# Side-chain edits in a minibinder against a DUF59 domain-containing protein

The target was a DUF59 domain-containing protein from Actinomycetota.

Target sequence: MNESQIRAELNQILDPCSVVAGAPAGIEELGLVRRLSLAEGAEGLAIELTIGVTEPGCMMGASFAIRAREQLEALPGVAAVTVELDHEADWTPADIDQAYAARLATVRDARRQGVKATVS

Starting binder sequence: SKSAAIRNIREALETAIEFAEENGYNPKEKEYDGFIMSISRAFRELVLEELGSELVGEKVADFFKENKKEFRNNPDKFIKKFVELLENN

Folding the sequences together gives this model.
């Protein structure tokens, strides 16, 4: 497995706040995967991962870290997963994936015009 | 209109509850408190966006804090009280 595949797996972990906003996003899309390191070993792949927070009041960080560990440990060929939660990450809105940011903007524009956007 | 905004906000809450069920958030687990408090912040912002009121947004955040048990145990009743809060402010 390569880094891109691991990031796609992590993006299946959806942020509840984005669901409330009307544009569901995974933690990779939100820029919350701050560091990802892969090392091949005799026992399989060793994964080191740092999960960030969008601001000090976000209480979901621990949940994301637990879910990330469980999901990656379940992948074939993965021998070890280490997940760190970085409370001091310097996340900004610019860290959000541009395609997702465009989708969120579309949803917000539809609300301002009094029509519901078609979202799937 | 205020009625349309309240309907949008109510629908977002119904969607968030369905999301929790579909994504394995268990009301009996500690992480469910984190889920509740996280979405309360999101609802503060949604209320500001839909109704233009920071004051009502803060009342919404307080409502989530004060009614966590009801959210867990009787979401339909929580929804009714939440809508009443919005209608009365």
């Amino acid at each position: 497995m390569n880094e891109s595949q691991i990031r796609a797996e992590l993006n299946q972990i959806l942020d509840p706040c984005s669901v409330v906003a009307g544009a569901p996003a995974g933690i990779e899309e939100l820029g919350l995967v701050r560091r990802l390191s892969l090392a091949e070993g005799a026992e399989g792949l060793a994964i080191e991962l740092t999960i960030g927070v969008t601001e000090p009041g976000c209480m979901m960080g621990a949940s994301f870290a637990i879910r990330a560990r469980e999901q990656l440990e379940a992948l074939p060929g993965v021998a070890a997963v280490t997940v760190e939660l970085d409370h001091e990450a310097d996340w900004t809105p610019a860290d959000i994936d541009q395609a997702y940011a465009a989708r969120l903007a579309t949803v917000r524009d539809a609300r301002r015009q009094g029509v519901k956007a078609t979202v799937s | 209109s205020k009625s349309a905004a309240i309907r949008n906000i109510r629908e977002a809450l119904e969607t968030a509850i369905e999301f929790a069920e579909e994504n394995g958030y268990n009301p009996k687990e500690k992480e469910y408190d984190g889920f509740i408090m996280s979405i309360s912040r999101a609802f503060r912002e949604l209320v500001l966006e839909e109704l233009g009121s920071e004051l009502v947004g803060e009342k919404v955040a307080d409502f989530f804090k004060e009614n966590k048990k009801e959210f867990r145990n009787n979401p339909d009743k929580f929804i009714k009280k939440f809508v009443e809060l919005l209608e009365n402010n």

All structures and outcomes were computed rather than measured, with binding judged by how a structure prediction model scored each interface.

## 1. p.Asn23Trp

With the starting design as the reference, the binder edit p.Asn23Trp was predicted to be severely damaging. Asn23, in helix 1, formed a backbone hydrogen bond to target Arg67. Tryptophan kept that bond and added packing against target Leu14 and Pro16, but binder Glu49 lost its salt bridge to target Arg111. The bulky ring may have shifted how the binder sat.

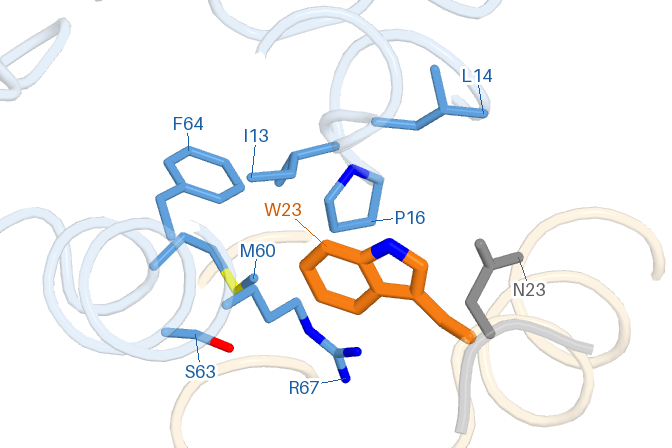
The p.Asn23Trp edit, with the old side chain gray, the new one orange and target residues, including Leu14, Pro16 and Arg67, blue. Dashes in these pictures mark polar contacts in a single prediction; a bond that most other predictions lack is treated as absent in the text.

## 2. p.Asn8Glu + p.Tyr25Trp

The pair p.Asn8Glu + p.Tyr25Trp was inferior to the reference by the score. Position 8 in helix 1 went from having no stable partner to grazing target Arg111 and Val115. Loop residue Tyr25 lay against target Met60 and Arg67, and tryptophan additionally reached Pro16 and Ser63. These wider contacts did not explain the decline.

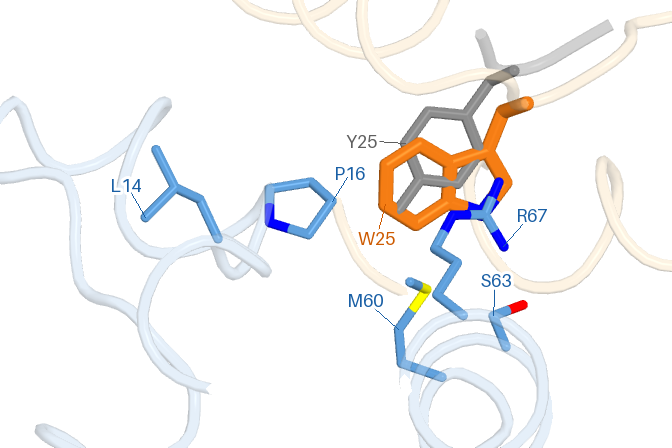
The p.Tyr25Trp edit with target Pro16, Met60, Ser63 and Arg67.

## 3. p.Phe19Tyr

The edit p.Phe19Tyr was expected to reduce affinity. Both rings packed from helix 1 against target Leu14, Pro16 and Val19, and tyrosine added a hydrogen bond to the Leu14 backbone. That bond perhaps failed to repay the cost of stripping water from a hydroxyl at a hydrophobic patch.

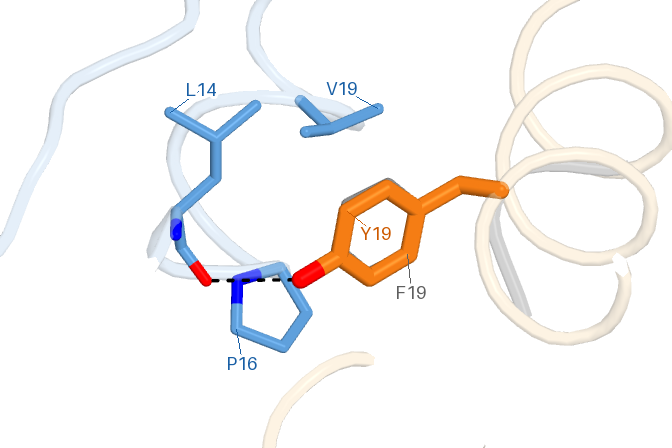
The p.Phe19Tyr edit with target Leu14, Pro16 and Val19.

## 4. p.Ala4Met + p.Ala16Val

Together, p.Ala4Met + p.Ala16Val were predicted to be advantageous and were carried into the new reference. In helix 1, Ala16 had only brushed target Val19 and Val20, whereas valine packed against both and Pro16. Binder Leu46 also gained contact with target Val20. Position 4 had no persistent contact before or after, so better hydrophobic filling at 16 was a plausible cause, although neither edit was tested alone.

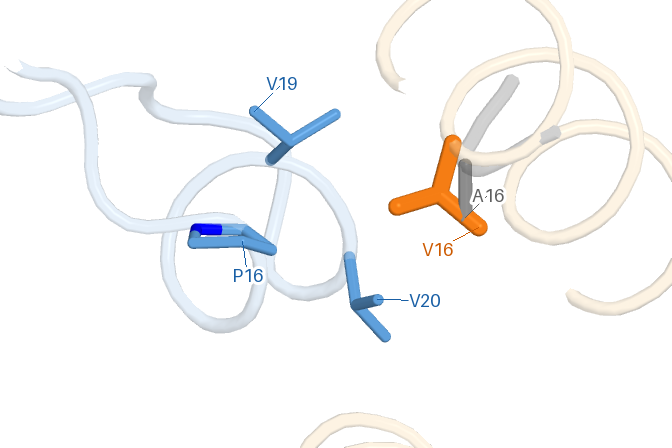
The p.Ala16Val edit beside target Pro16, Val19 and Val20.

## 5. p.Arg41Val + p.Glu49Pro

The combination p.Arg41Val + p.Glu49Pro was far inferior by the score. In helix 2 of the reference, Arg41 formed a salt bridge with target Glu55, while Glu49 paired with target Arg111 and lay against Arg108. The variant could not be placed reliably on the target. Lost charge pairing, a helix distorted by proline, or both may have been responsible.

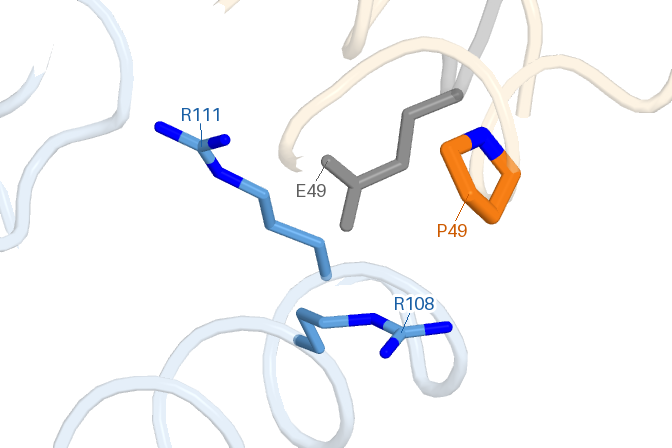
The p.Glu49Pro edit with target Arg108 and Arg111.

## 6. p.Phe19Tyr + p.Arg41Ala

Reduced affinity was expected for p.Phe19Tyr + p.Arg41Ala. Tyr19 again hydrogen-bonded to the backbone of target Leu14 and packed against that residue, but lost phenylalanine's contacts with Pro16 and Val19. Ala41 gave up the salt bridge to target Glu55. Since tyrosine alone had already been unfavorable, the cost of removing the arginine remained uncertain.

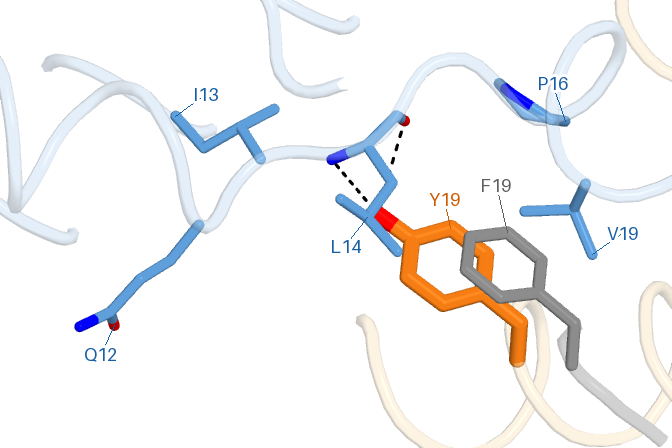
The p.Phe19Tyr edit with target Gln12, Ile13, Leu14, Pro16 and Val19.

## 7. p.Gly34Ala

The single edit p.Gly34Ala was expected to enhance affinity and joined the reference. Gly34, in helix 2, had made only glancing contact with target Met59 and Met60. Alanine settled against Met59, and binder Glu31 gained packing against target Ser63. The added methyl group probably filled a small hydrophobic gap and may also have steadied the helix, since alanine favors helices more than glycine does.

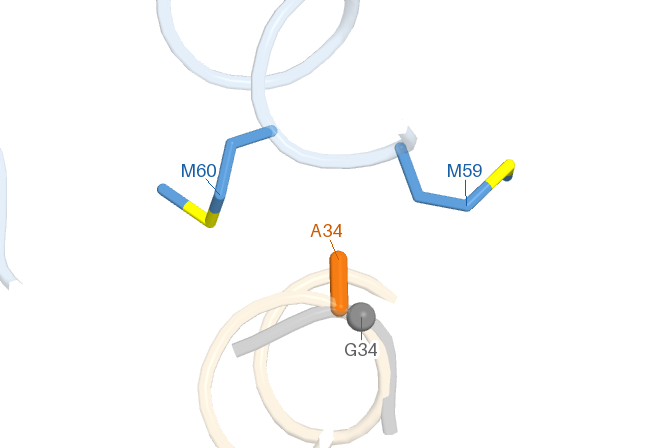
The p.Gly34Ala edit beside target Met59 and Met60.

## 8. p.Met4Ala + p.Ser38Pro

The edits p.Met4Ala + p.Ser38Pro were predicted to be highly damaging. In this reference Met4 rested on target Gly114, whereas alanine only skimmed target Val119. Position 38 contacted target Met60 as either serine or proline. Proline lacks the backbone amide hydrogen used in helical bonding and may have disturbed helix 2, though its effect was not isolated.

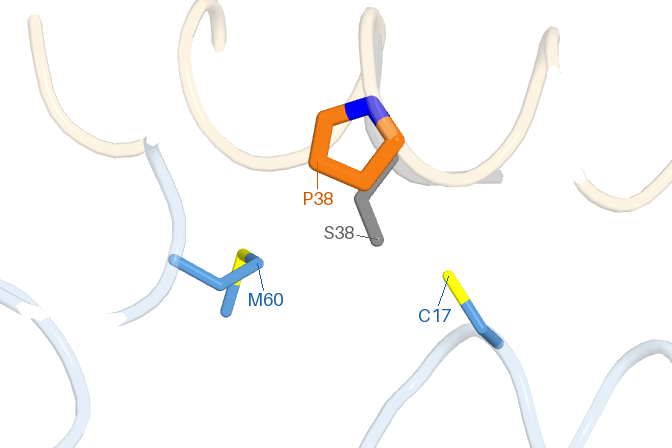
The p.Ser38Pro edit with target Cys17 and Met60.

## 9. p.Asn23Gln + p.Tyr25Leu

By the score, p.Asn23Gln + p.Tyr25Leu was greatly inferior to the reference. Gln23 still hydrogen-bonded to target Arg67, as the Asn23 backbone had. Leu25, however, hardly reached Arg67 and lost tyrosine's contact with target Met60. A flat aromatic ring may cover these two long side chains better than leucine can.

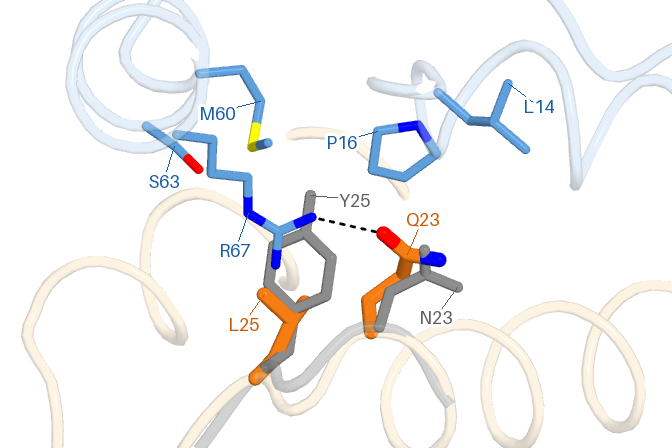
The p.Asn23Gln + p.Tyr25Leu edits with target Met60, Ser63 and Arg67.

## 10. p.Val16Glu + p.Phe35Met

The pair p.Val16Glu + p.Phe35Met was expected to reduce affinity sharply. Val16 had contacted target Val19 and Val20, and Phe35 in helix 2 had contacted target Pro16. No dependable arrangement of the new complex emerged. Forcing a charged carboxylate against two valines was a possible cause, but this trial could not separate the edits.

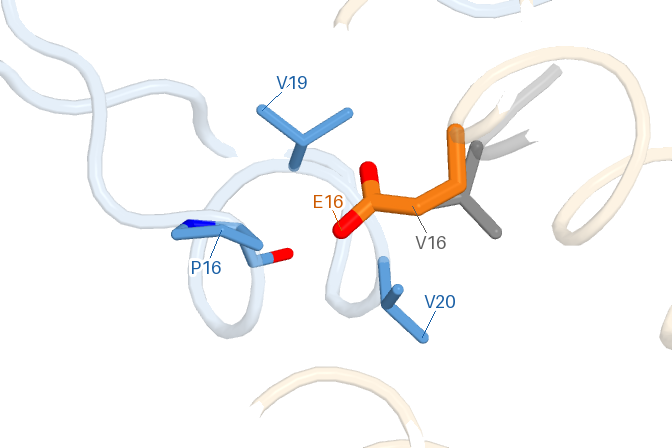
The p.Val16Glu edit with target Pro16, Val19 and Val20.

## 11. p.Val16Ile

The edit p.Val16Ile was predicted to be tolerated, with no clear gain, so the reference kept valine. Isoleucine retained target Val19 and Val20 and added Pro16, while packing was lost between binder Leu46 and target Val20 and between binder Glu49 and target Arg108. The site apparently accepted either branched hydrophobic residue, with gains and losses perhaps cancelling.

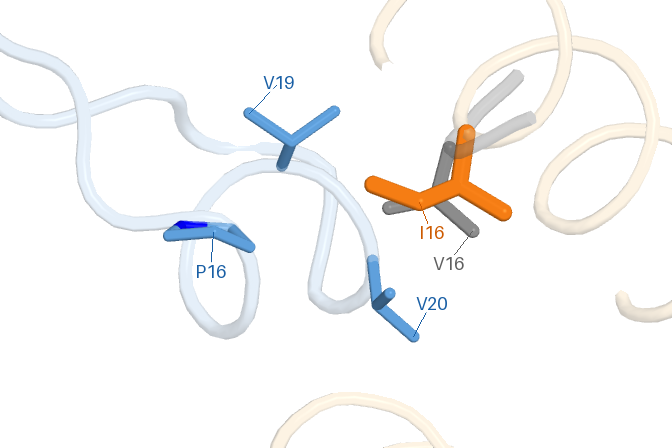
The p.Val16Ile edit beside target Pro16, Val19 and Val20.

## 12. p.Glu11Leu + p.Phe19Ile

A large reduction in affinity was expected from p.Glu11Leu + p.Phe19Ile. In helix 1, Leu11 offered no lasting contact to replace glutamate's salt bridge with target Lys116. Ile19 kept target Leu14 and Val19 but missed Pro16. Although binder Thr15 and Phe35 gained contacts, binder Val16 and Ile39 lost target Val20, and binder Tyr25 lost target Arg67, suggesting a broader disturbance of the fit.

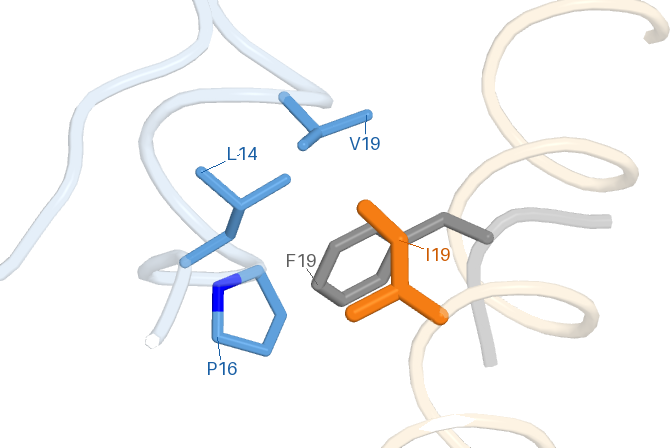
The p.Phe19Ile edit with target Leu14, Pro16 and Val19.

## 13. p.Phe19Thr

On its own, p.Phe19Thr was predicted to be strongly damaging. Where phenylalanine had spanned target Leu14, Pro16 and Val19, threonine merely grazed Val19. Binder Tyr25 found new interactions with target Leu14, Pro16 and Arg67, while binder Glu31 lost those with target Ser63 and Arg67. A small polar side chain seemed unable to replace the ring's hydrophobic coverage.

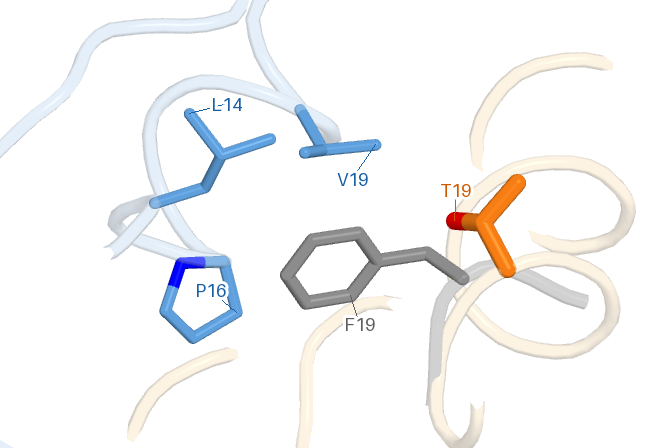
The p.Phe19Thr edit beside target Leu14, Pro16 and Val19.

## 14. p.Leu55Arg

The edit p.Leu55Arg was roughly equivalent by the score and was not retained. Neither side chain at this helix 3 position engaged the target consistently, which probably explained why the added charge mattered little.

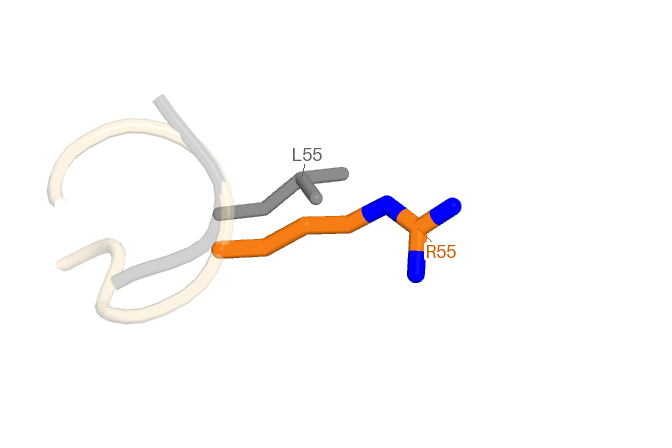
The p.Leu55Arg edit, with no target residue near enough to be drawn.

## 15. p.Phe35Met + p.Glu50Leu

The variant p.Phe35Met + p.Glu50Leu was superior by the score and became the reference. Met35 preserved phenylalanine's contact with target Pro16. In helix 2, Leu50 gave up glutamate's salt bridge to target Arg111 but kept the packing and extended it to Arg112 and Val115. Binder Ser1 gained a backbone-to-backbone hydrogen bond with target Val115, against which binder Ala5 also settled. Binder Leu46 switched from target Val20 to Arg111, and binder Glu31 lost its packing against target Ser63.

Leucine may have suited the nonpolar surface formed by the valine and the arginine stems, although neither edit could be credited alone. The acceptance of Met35 here also pointed to Glu16 as the likelier problem in trial 10.

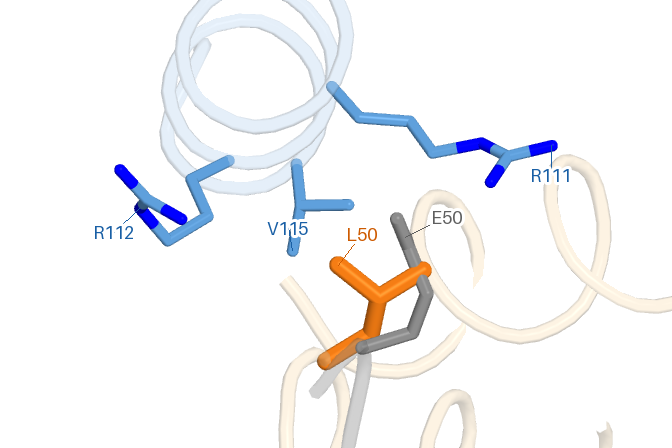
The p.Glu50Leu edit with target Arg111, Arg112 and Val115.

## 16. p.Lys65Ile + p.Lys77Glu

The edits p.Lys65Ile + p.Lys77Glu were predicted to be tolerated without clear benefit, leaving the reference unchanged. These positions, in helices 3 and 4, had no stable target partner before or after. Elsewhere, binder Lys28 approached the like-charged target Arg67, binder Glu31 regained packing against target Ser63, and binder Val16 lost target Pro16, with little net effect.

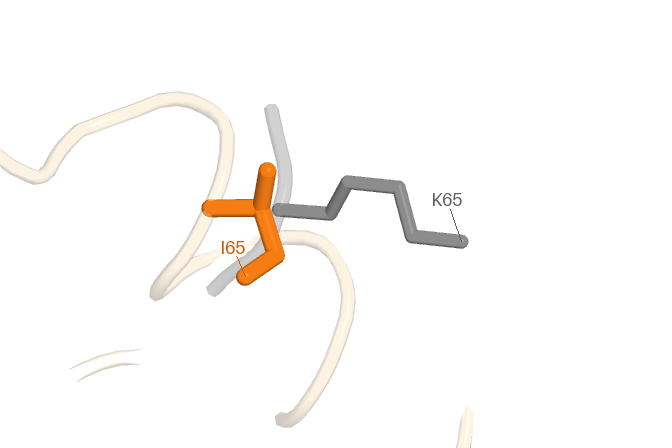
The p.Lys65Ile edit, with no target residue close enough to show.

## 17. p.Phe19Leu + p.Ile39Ser

The combination p.Phe19Leu + p.Ile39Ser was expected to reduce affinity greatly. Leu19 kept target Leu14 and Val19 but exchanged Pro16 for Pro24. In helix 2, Ile39 had covered target Pro16 and Val20, whereas serine scarcely reached Cys17. Among other rearrangements, binder Val16 lost target Val20 and binder Leu46 moved back onto it. Both edits withdrew packing from target Pro16, which plausibly undermined the hydrophobic center of the interface.

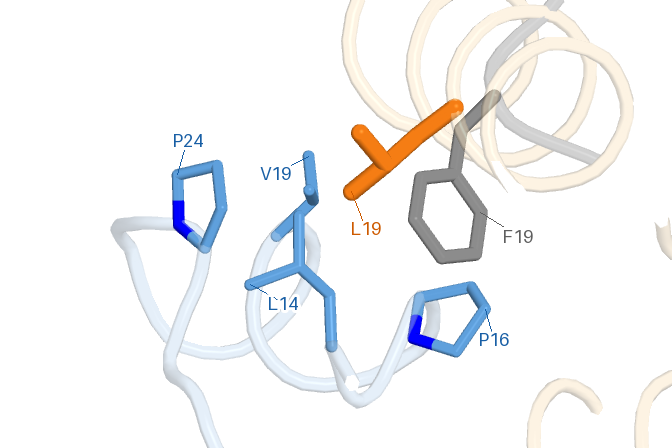
The p.Phe19Leu edit with target Leu14, Pro16, Val19 and Pro24.

## The resulting design and the target's preferences

The best design came from trial 15 and carried p.Ala4Met + p.Ala16Val + p.Gly34Ala + p.Phe35Met + p.Glu50Leu. It was far superior to the start by the score, and its interface was predicted with confidence.

Final binder sequence: SKSMAIRNIREALETVIEFAEENGYNPKEKEYDAMIMSISRAFRELVLELLGSELVGEKVADFFKENKKEFRNNPDKFIKKFVELLENN

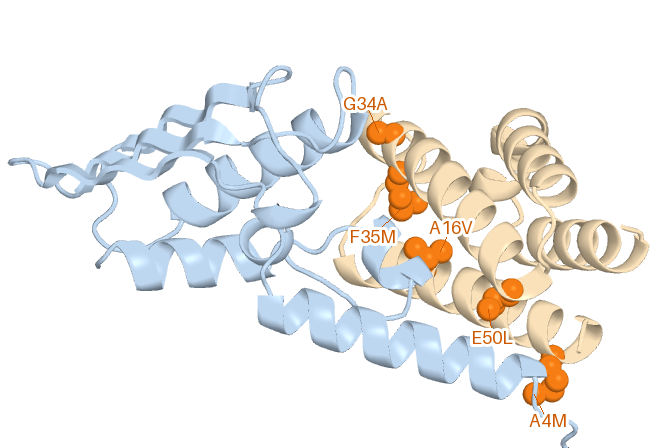
The final complex, with the target pale blue, the binder pale orange and side chains that differ from the start as orange spheres.

The predictions favored close hydrophobic coverage of target Leu14, Pro16, Val19 and Val20. On the binder, this meant phenylalanine at 19, valine or isoleucine at 16, and nonpolar support from Met35, Ile39, Ala42 and Phe43. Alanine was preferred to glycine at 34, against target Met59, in the only gain traced to a single edit. Binder Leu50, Met4 and Ala5 formed another nonpolar cluster around target Val115.

Around these patches, the favored binder kept aromatic Tyr25 against target Met60 and Arg67, and a backbone hydrogen bond from Asn23 to that arginine. It also matched charges, pairing binder Glu31 with target Arg67, Arg41 with target Glu55, and Glu49 with target Arg108 and Arg112, although these bridges were not tested individually.

The predictions argued against replacing binder Phe19 or placing tryptophan at 23. Less certainly, because the edits came in pairs, they disfavored charge at 16, a small polar residue at 39, replacement of Tyr25 and proline in helix 2. Additional contacts did not guarantee a predicted gain, and the edits tried in helices 3 and 4 made little difference.